Biochemist: Which surface of the target does this antibody Fv cover?

Structural biologist: The target is a glutaredoxin from Bacillota, a small redox protein with a CPFC active-site motif. The binder covers P12 and F13 in that motif and the neighbouring loops: F8 and T10, I34 and Y35, G49 to P54, and E65 with S66. D38, Y41 and L44 lie on a nearby helix. So the surface mixes aromatic rings with charged residues (K50, D38, E51, E65). Everything said here about binding comes out of a model; none of it was measured.

Biochemist: These are the sequences, with each chain numbered straight through from its first residue.
Target: MKLELFGFETCPFCKVVRAEIAAQGRTDVTEYDIYKDDEAYNRLITVGGKEQCPCLFVDDKPLYESAEIIRFLKEHPQA
Starting VH and VL: VH: QVQLKESGPGLVAPSQSLSITCTVSGFSLSKYSVHWVRQPPGKGLEWLGVIQASEPPLYNSALMSRLSINRDNSKSQVFLKLNSLQTDDTAIYYCARIKNIRELPLAYWGQGTLVTVSA VL: DIQMTQSPASLSASVGETVTITCRASENIDDRLAWYQHKQGKSPQLLVYNANNLEEGVPSRFSGSGSGTQFSLKINSLQPEDFGSYYCQHEYDIAFTFGGGTKLEIK
The first mutant pairs VH S54→K in CDR-H2 with VL I94→L in CDR-L3. What do the old residues touch?

Structural biologist: VH S54 packs on target E65 and hydrogen-bonds to target Q52 through both backbone and side chain. VL I94 packs on target P12 and F13. The mutant is predicted to stabilize the complex, so it becomes the reference. VH K54 now lies against E65, with a backbone hydrogen bond there, and VL L94 keeps both its contacts. Lysine's positive charge probably suits acidic E65, but the two substitutions aren't separated.

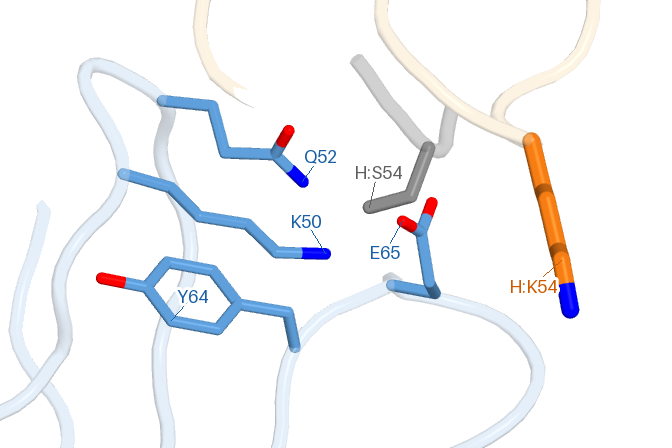
VH S54→K near target K50, Q52, Y64 and E65, with the old side chain gray, the new one orange and target residues blue. Each close-up shows one of several predicted models, with close polar atoms joined by dashes; some don't hold up in repeat predictions, and the text doesn't count them.

Biochemist: Next come VH E55→Q and P56→D, neighbours in CDR-H2.

Structural biologist: VH E55 packs on target F13, E65 and S66 and hydrogen-bonds to S66, although it brings a negative charge close to E65. VH P56 only grazes F13. The mutant scores level with the reference, which stays. VH D56 takes over the contacts with F13, E65 and S66, while Q55 keeps just a backbone hydrogen bond to E65. One acid seems to stand in for the other, which may be why little changes.

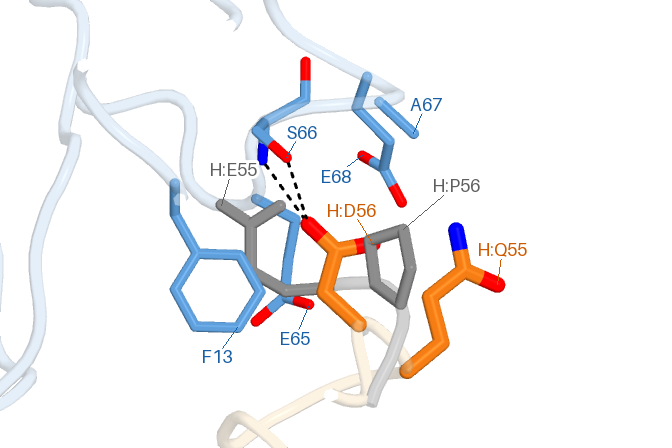
VH E55→Q and P56→D, with the old binder laid onto the new pose, near target F13, E65, S66, A67 and E68.

Biochemist: Now VH P105→V with A107→L, late in CDR-H3.

Structural biologist: Neither old residue has a steady contact with the target. The pair is predicted to be advantageous and is carried forward. The new side chains don't reach the target either. VH P56 and I101 gain packing on target F13 and Y41, so the effect may be indirect, through the shape of the binder, but the contacts don't settle it.

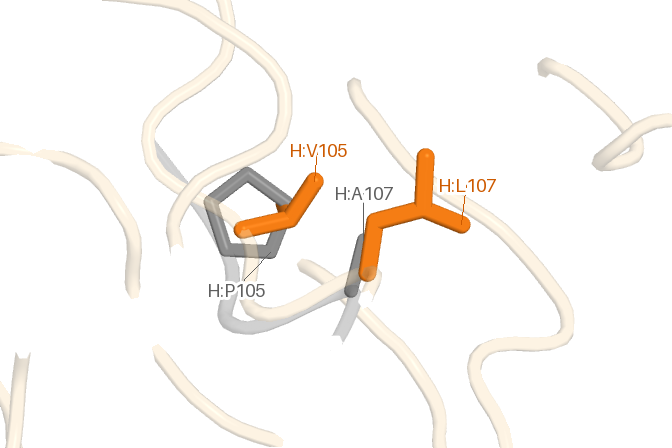
VH P105→V and A107→L, with no target residue close enough to be drawn.

Biochemist: What about VH P56→V together with I101→W?

Structural biologist: VH P56 packs on target F13. VH I101, in CDR-H3, packs on F8, I34, Y41, E51 and Q52, and its backbone hydrogen-bonds to Y35 and E51. The mutant is predicted to be severely damaging, and the reference stands. The model can't settle on a way to dock it, so there are no new contacts to read. Tryptophan's bulk may not fit where isoleucine sat, though P56→V could share the blame.

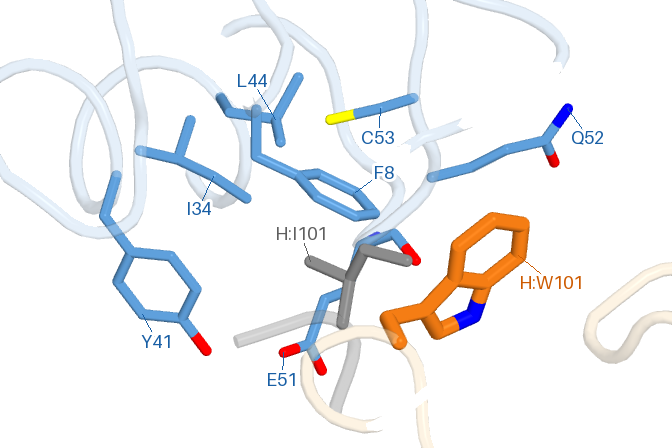
VH I101→W near target F8, I34, Y41, L44, E51, Q52 and C53.

Biochemist: Then VH K54→E, with VL R32→K in CDR-L1.

Structural biologist: VH K54 packs on target E65 and hydrogen-bonds to it through its backbone; VL R32 packs on target Y35. This pair is predicted to be tolerated, with no real gain, so the reference is unchanged. VH E54 forms a salt bridge with target K50 while still touching E65, and VL K32 stays on Y35. The new attraction to K50 may offset placing an acid beside E65.

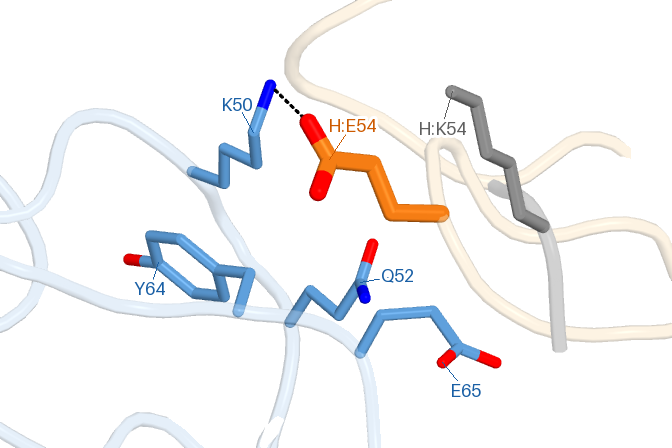
VH K54→E near target K50, Q52, Y64 and E65.

Biochemist: Same VH position, but K54→W, alongside I101→T?

Structural biologist: The old contacts are those of the reference: K54 on target E65, and I101 across F8, I34, Y41, E51 and Q52. The mutant is predicted to destabilize the complex strongly and is dropped. VH W54 packs on K50 and E65. T101 keeps its backbone hydrogen bonds but loses F8 and Q52. Threonine is smaller and more polar than isoleucine, which may hurt, yet the surviving contacts don't account for so large a drop.

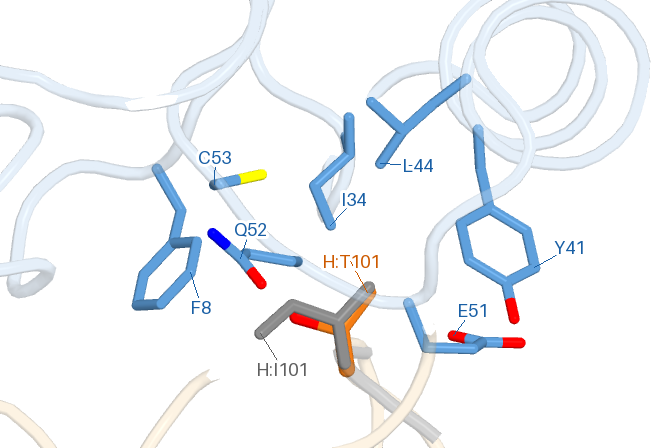
VH I101→T near target F8, I34, Y41, L44, E51, Q52 and C53.

Biochemist: Next, VH N100→D in CDR-H3 and VL L94→F.

Structural biologist: VH N100 packs on target E51, and VL L94 on P12 and F13. The mutant is predicted to diminish binding, clearly though not drastically, so the reference holds. VL F94 keeps its old contacts and adds F8, while VH D100 sets a negative charge near E51. That repulsion is a plausible cost, but phenylalanine's part can't be ruled out.

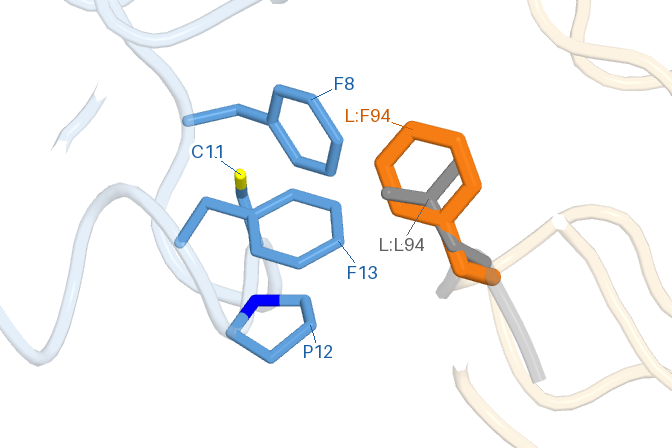
VL L94→F near target F8, C11, P12 and F13.

Biochemist: And VH L58→V, in CDR-H2, with I101→K?

Structural biologist: VH L58 packs on target P12 and F13, and I101 fills its usual site among F8, I34, Y41, E51 and Q52. The mutant scores far below the reference, which remains in place. Again no docked arrangement is trustworthy. A charged lysine probably suits that largely greasy site poorly, but L58→V changed at the same time.

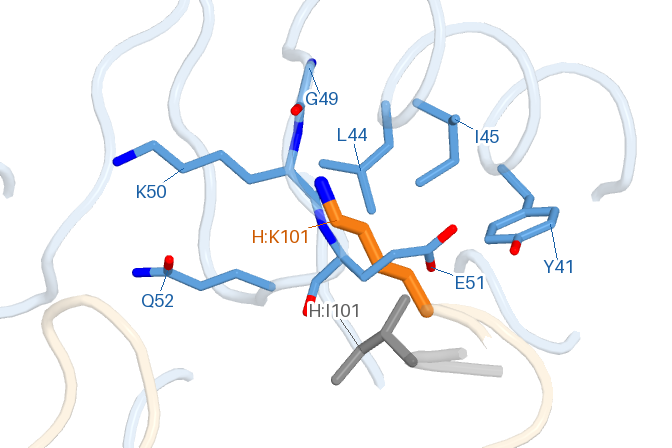
VH I101→K, laid onto the earlier design's pose, near target Y41, L44, I45, G49, K50, E51 and Q52.

Biochemist: VL R32→K returns, now with VH A53→G in CDR-H2.

Structural biologist: VH A53 lies beside target Q52 and E65 with little real contact, and VL R32 packs on Y35. The pair is predicted to boost binding, and both substitutions enter the reference. Yet G53 sits much as alanine did, K32 still packs on Y35, and VH P56 even loses F13. The contacts don't explain the gain, nor which substitution earns it.

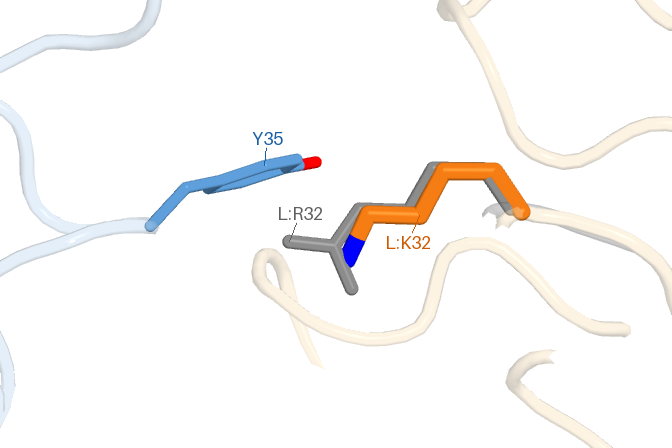
VL R32→K near target Y35.

Biochemist: Now VH K31→P in CDR-H1, plus L58→V again.

Structural biologist: VH K31 pairs backbone to backbone with target E51, and L58 packs on F13. The mutant is predicted to be neutral, so nothing is adopted. VH P31 keeps the hydrogen bond and touches K50, while V58 stays on F13. Valine is still greasy, which probably suffices beside that ring.

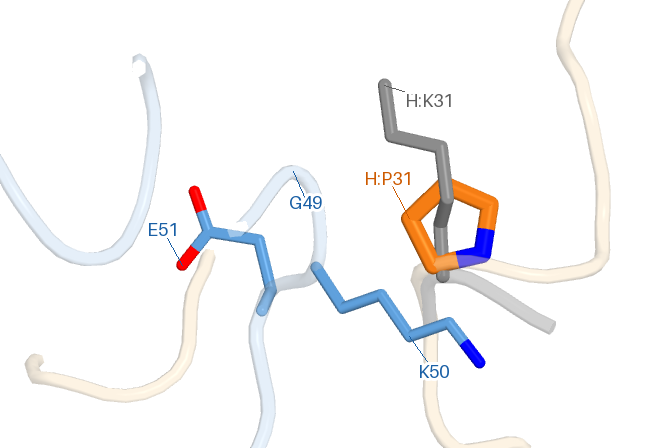
VH K31→P near target G49, K50 and E51.

Biochemist: How about VH I98→V in CDR-H3 with VL Y92→N in CDR-L3?

Structural biologist: VH I98 comes only marginally near target E51. VL Y92 packs on T10 and hydrogen-bonds to it through its backbone. Predicted binding hardly moves, and the reference stays. VH V98 has no steady contact, and VL N92 gives up the packing but retains the backbone hydrogen bond. That bond doesn't rely on the side chain, which may be why the change is harmless.

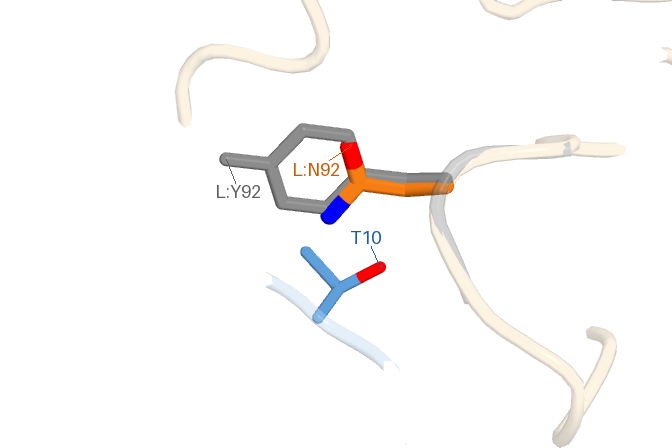
VL Y92→N near target T10.

Biochemist: Next, VH G53→L beside K54→N.

Structural biologist: VH G53 makes almost no contact with target Q52 and E65; K54 packs on E65 and hydrogen-bonds to it through its backbone. This mutant is predicted to be badly damaging and is rejected. VH L53 packs on K50 and Q52, and N54 moves its backbone hydrogen bond to Q52. Meanwhile VH Q52 loses its hydrogen bond to the backbone of target C53. Leucine's added bulk may disturb the loop, but the loss of lysine is tied up with it.

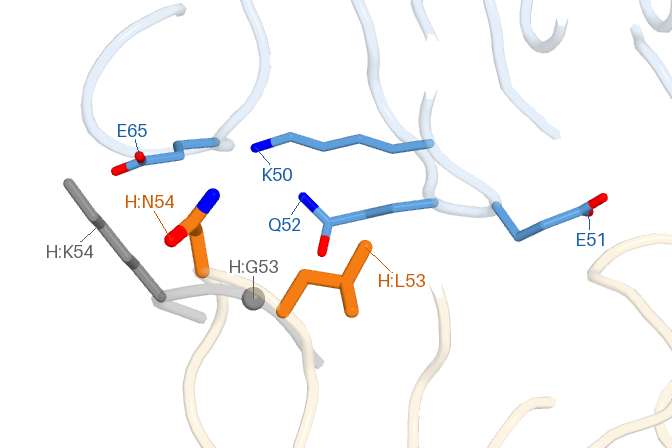
VH K54→N and G53→L near target K50, E51, Q52 and E65.

Biochemist: Then VH S30→T in CDR-H1 and VL N52→D in CDR-L2.

Structural biologist: VH S30 sits at the edge, near target K50 and Q52, and VL N52 has no steady contact. The mutant scores neither above nor below the reference in any meaningful way, so the reference is kept. VH T30 gains a backbone hydrogen bond to K50, and VL D52 remains clear of the target. Both positions look peripheral.

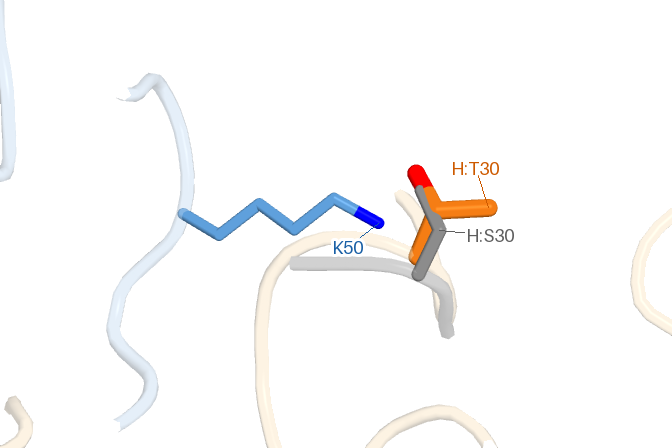
VH S30→T near target K50.

Biochemist: VH G53→E with L58→F?

Structural biologist: VH G53 barely meets the target, and L58 packs on F13. The pair is predicted to destabilize the complex severely, so the reference survives. VH E53 forms a salt bridge with target K50 but also sits near acidic E65, and F58 packs on P12 and F13. Those are extra contacts, so contacts alone don't explain the fall; added bulk in a tight loop is one possibility.

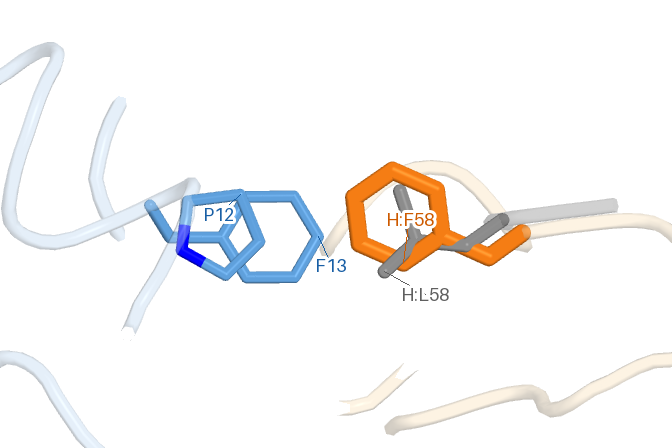
VH L58→F near target P12 and F13.

Biochemist: Now VH S30→T with K54→E.

Structural biologist: VH S30 is marginal, and K54 packs on target E65. The mutant is predicted to be tolerated, and the reference doesn't change. VH T30 stays marginal, and E54 keeps both the packing and the backbone hydrogen bond at E65. No salt bridge to K50 appears this time, so that bond can't be what makes glutamate acceptable.

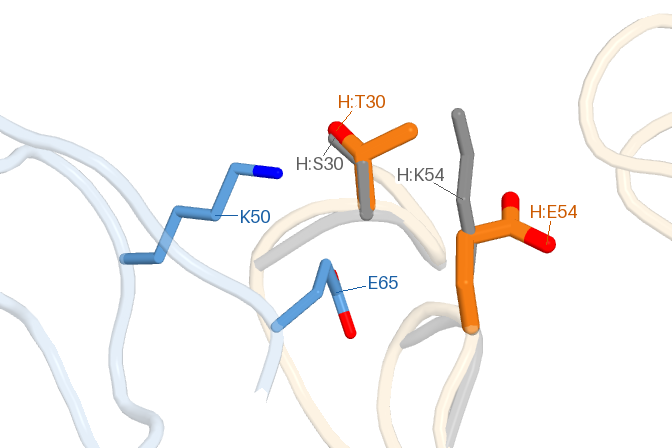
VH K54→E and S30→T near target K50 and E65.

Biochemist: VH L104→H in CDR-H3 and VL Y92→W?

Structural biologist: VH L104 packs on target F8, and VL Y92 on T10 with its backbone hydrogen bond. Predicted binding is essentially unchanged, leaving the reference as it was. VH H104 loses F8, while VL W92 holds on to T10. The L104 contact therefore seems minor, unless tryptophan quietly compensates.

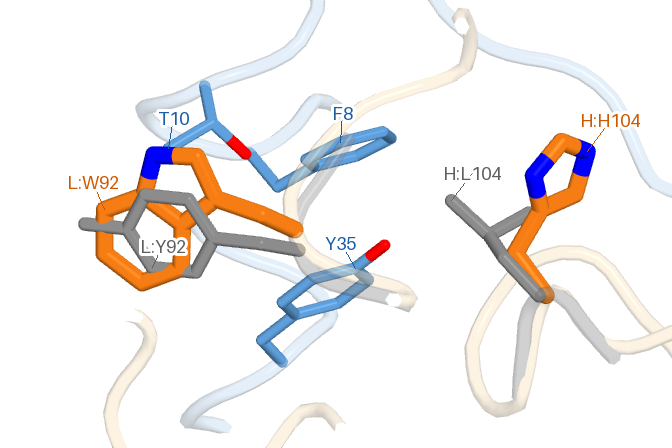
VL Y92→W and VH L104→H near target F8, T10 and Y35.

Biochemist: What of VH I101→Y and R102→Y, side by side in CDR-H3?

Structural biologist: VH I101 has its broad set of contacts. R102 packs on target I34, Y35 and Y41, forms a salt bridge with D38 and hydrogen-bonds to the backbone of I34. The double mutant is predicted to be highly damaging, and the reference stays. The model finds no dependable placement. Tyrosine can't replace arginine's positive charge opposite D38, a likely part of the loss, though I101→Y may matter as much.

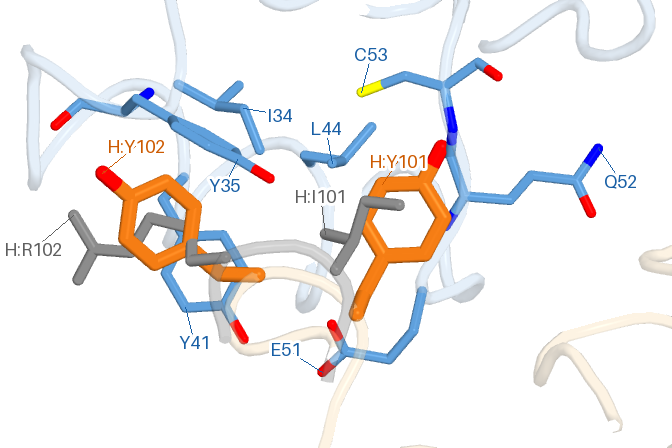
VH I101→Y and R102→Y, laid onto the earlier design's pose, near target I34, Y35, Y41, L44, E51, Q52 and C53.

Biochemist: And VH S30→G with I101→V?

Structural biologist: VH S30 is marginal, and I101 packs on target F8, I34, Y41, E51 and Q52. The mutant is predicted to be tolerated, without improvement. VH V101 loses only F8 and keeps both backbone hydrogen bonds. Valine is greasy and compact like isoleucine, which probably explains the tolerance.

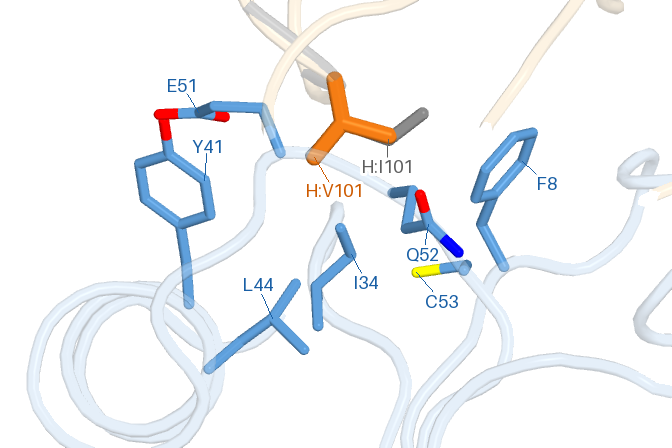
VH I101→V near target F8, I34, Y41, L44, E51, Q52 and C53.

Biochemist: So which design ends up best?

Structural biologist: The reference set by VH A53→G with VL R32→K. It carries VH A53→G, S54→K, P105→V and A107→L, and VL R32→K and I94→L, and it scores far above the start in the predictions.
Final VH and VL: VH: QVQLKESGPGLVAPSQSLSITCTVSGFSLSKYSVHWVRQPPGKGLEWLGVIQGKEPPLYNSALMSRLSINRDNSKSQVFLKLNSLQTDDTAIYYCARIKNIRELVLLYWGQGTLVTVSA VL: DIQMTQSPASLSASVGETVTITCRASENIDDKLAWYQHKQGKSPQLLVYNANNLEEGVPSRFSGSGSGTQFSLKINSLQPEDFGSYYCQHEYDLAFTFGGGTKLEIK

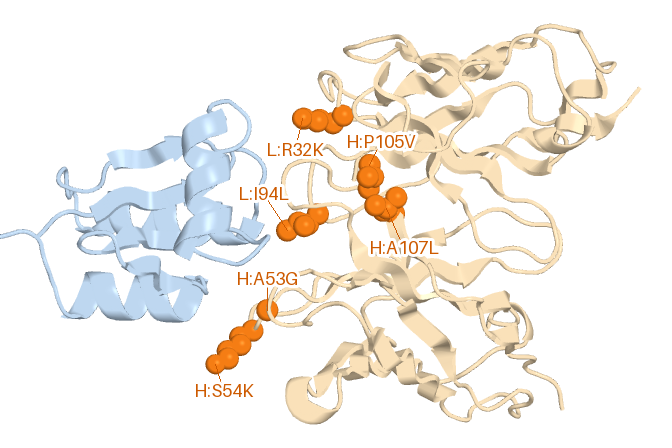
The whole final complex, target pale blue and binder pale orange, with side chains that differ from the start as orange spheres.

Biochemist: What, then, does this target want from a binder?

Structural biologist: The predictions favor a compact, greasy side chain at VH 101, among target F8, I34, Y41, E51 and Q52. Isoleucine and valine serve; threonine, lysine, tryptophan and tyrosine appear only in mutants that fall hard, always with a partner. Beside it, arginine at VH 102 suits D38, though only tyrosine was tried there.

F13 and P12 call for greasy contacts from VH 58 and VL 94. Leucine or valine works at VH 58, and leucine is the choice at VL 94. Phenylalanine sits in losing pairs at both, so its own effect is open.

Around E65 and S66, an acid at VH 55 or 56 can hydrogen-bond to S66. VH 54 accepts lysine or glutamate, while asparagine and tryptophan come only in damaging pairs. VH 53 is best kept small: leucine and glutamate there both accompany large losses. At VH 100, a negative charge facing E51 is a risk.

The edges are forgiving. VH 30 and VL 92 take several residues, and VH 31 offers E51 its backbone, which even proline preserves. Gains can also come from VH 105 and 107, which never touch the target, so a contact map alone is an incomplete guide.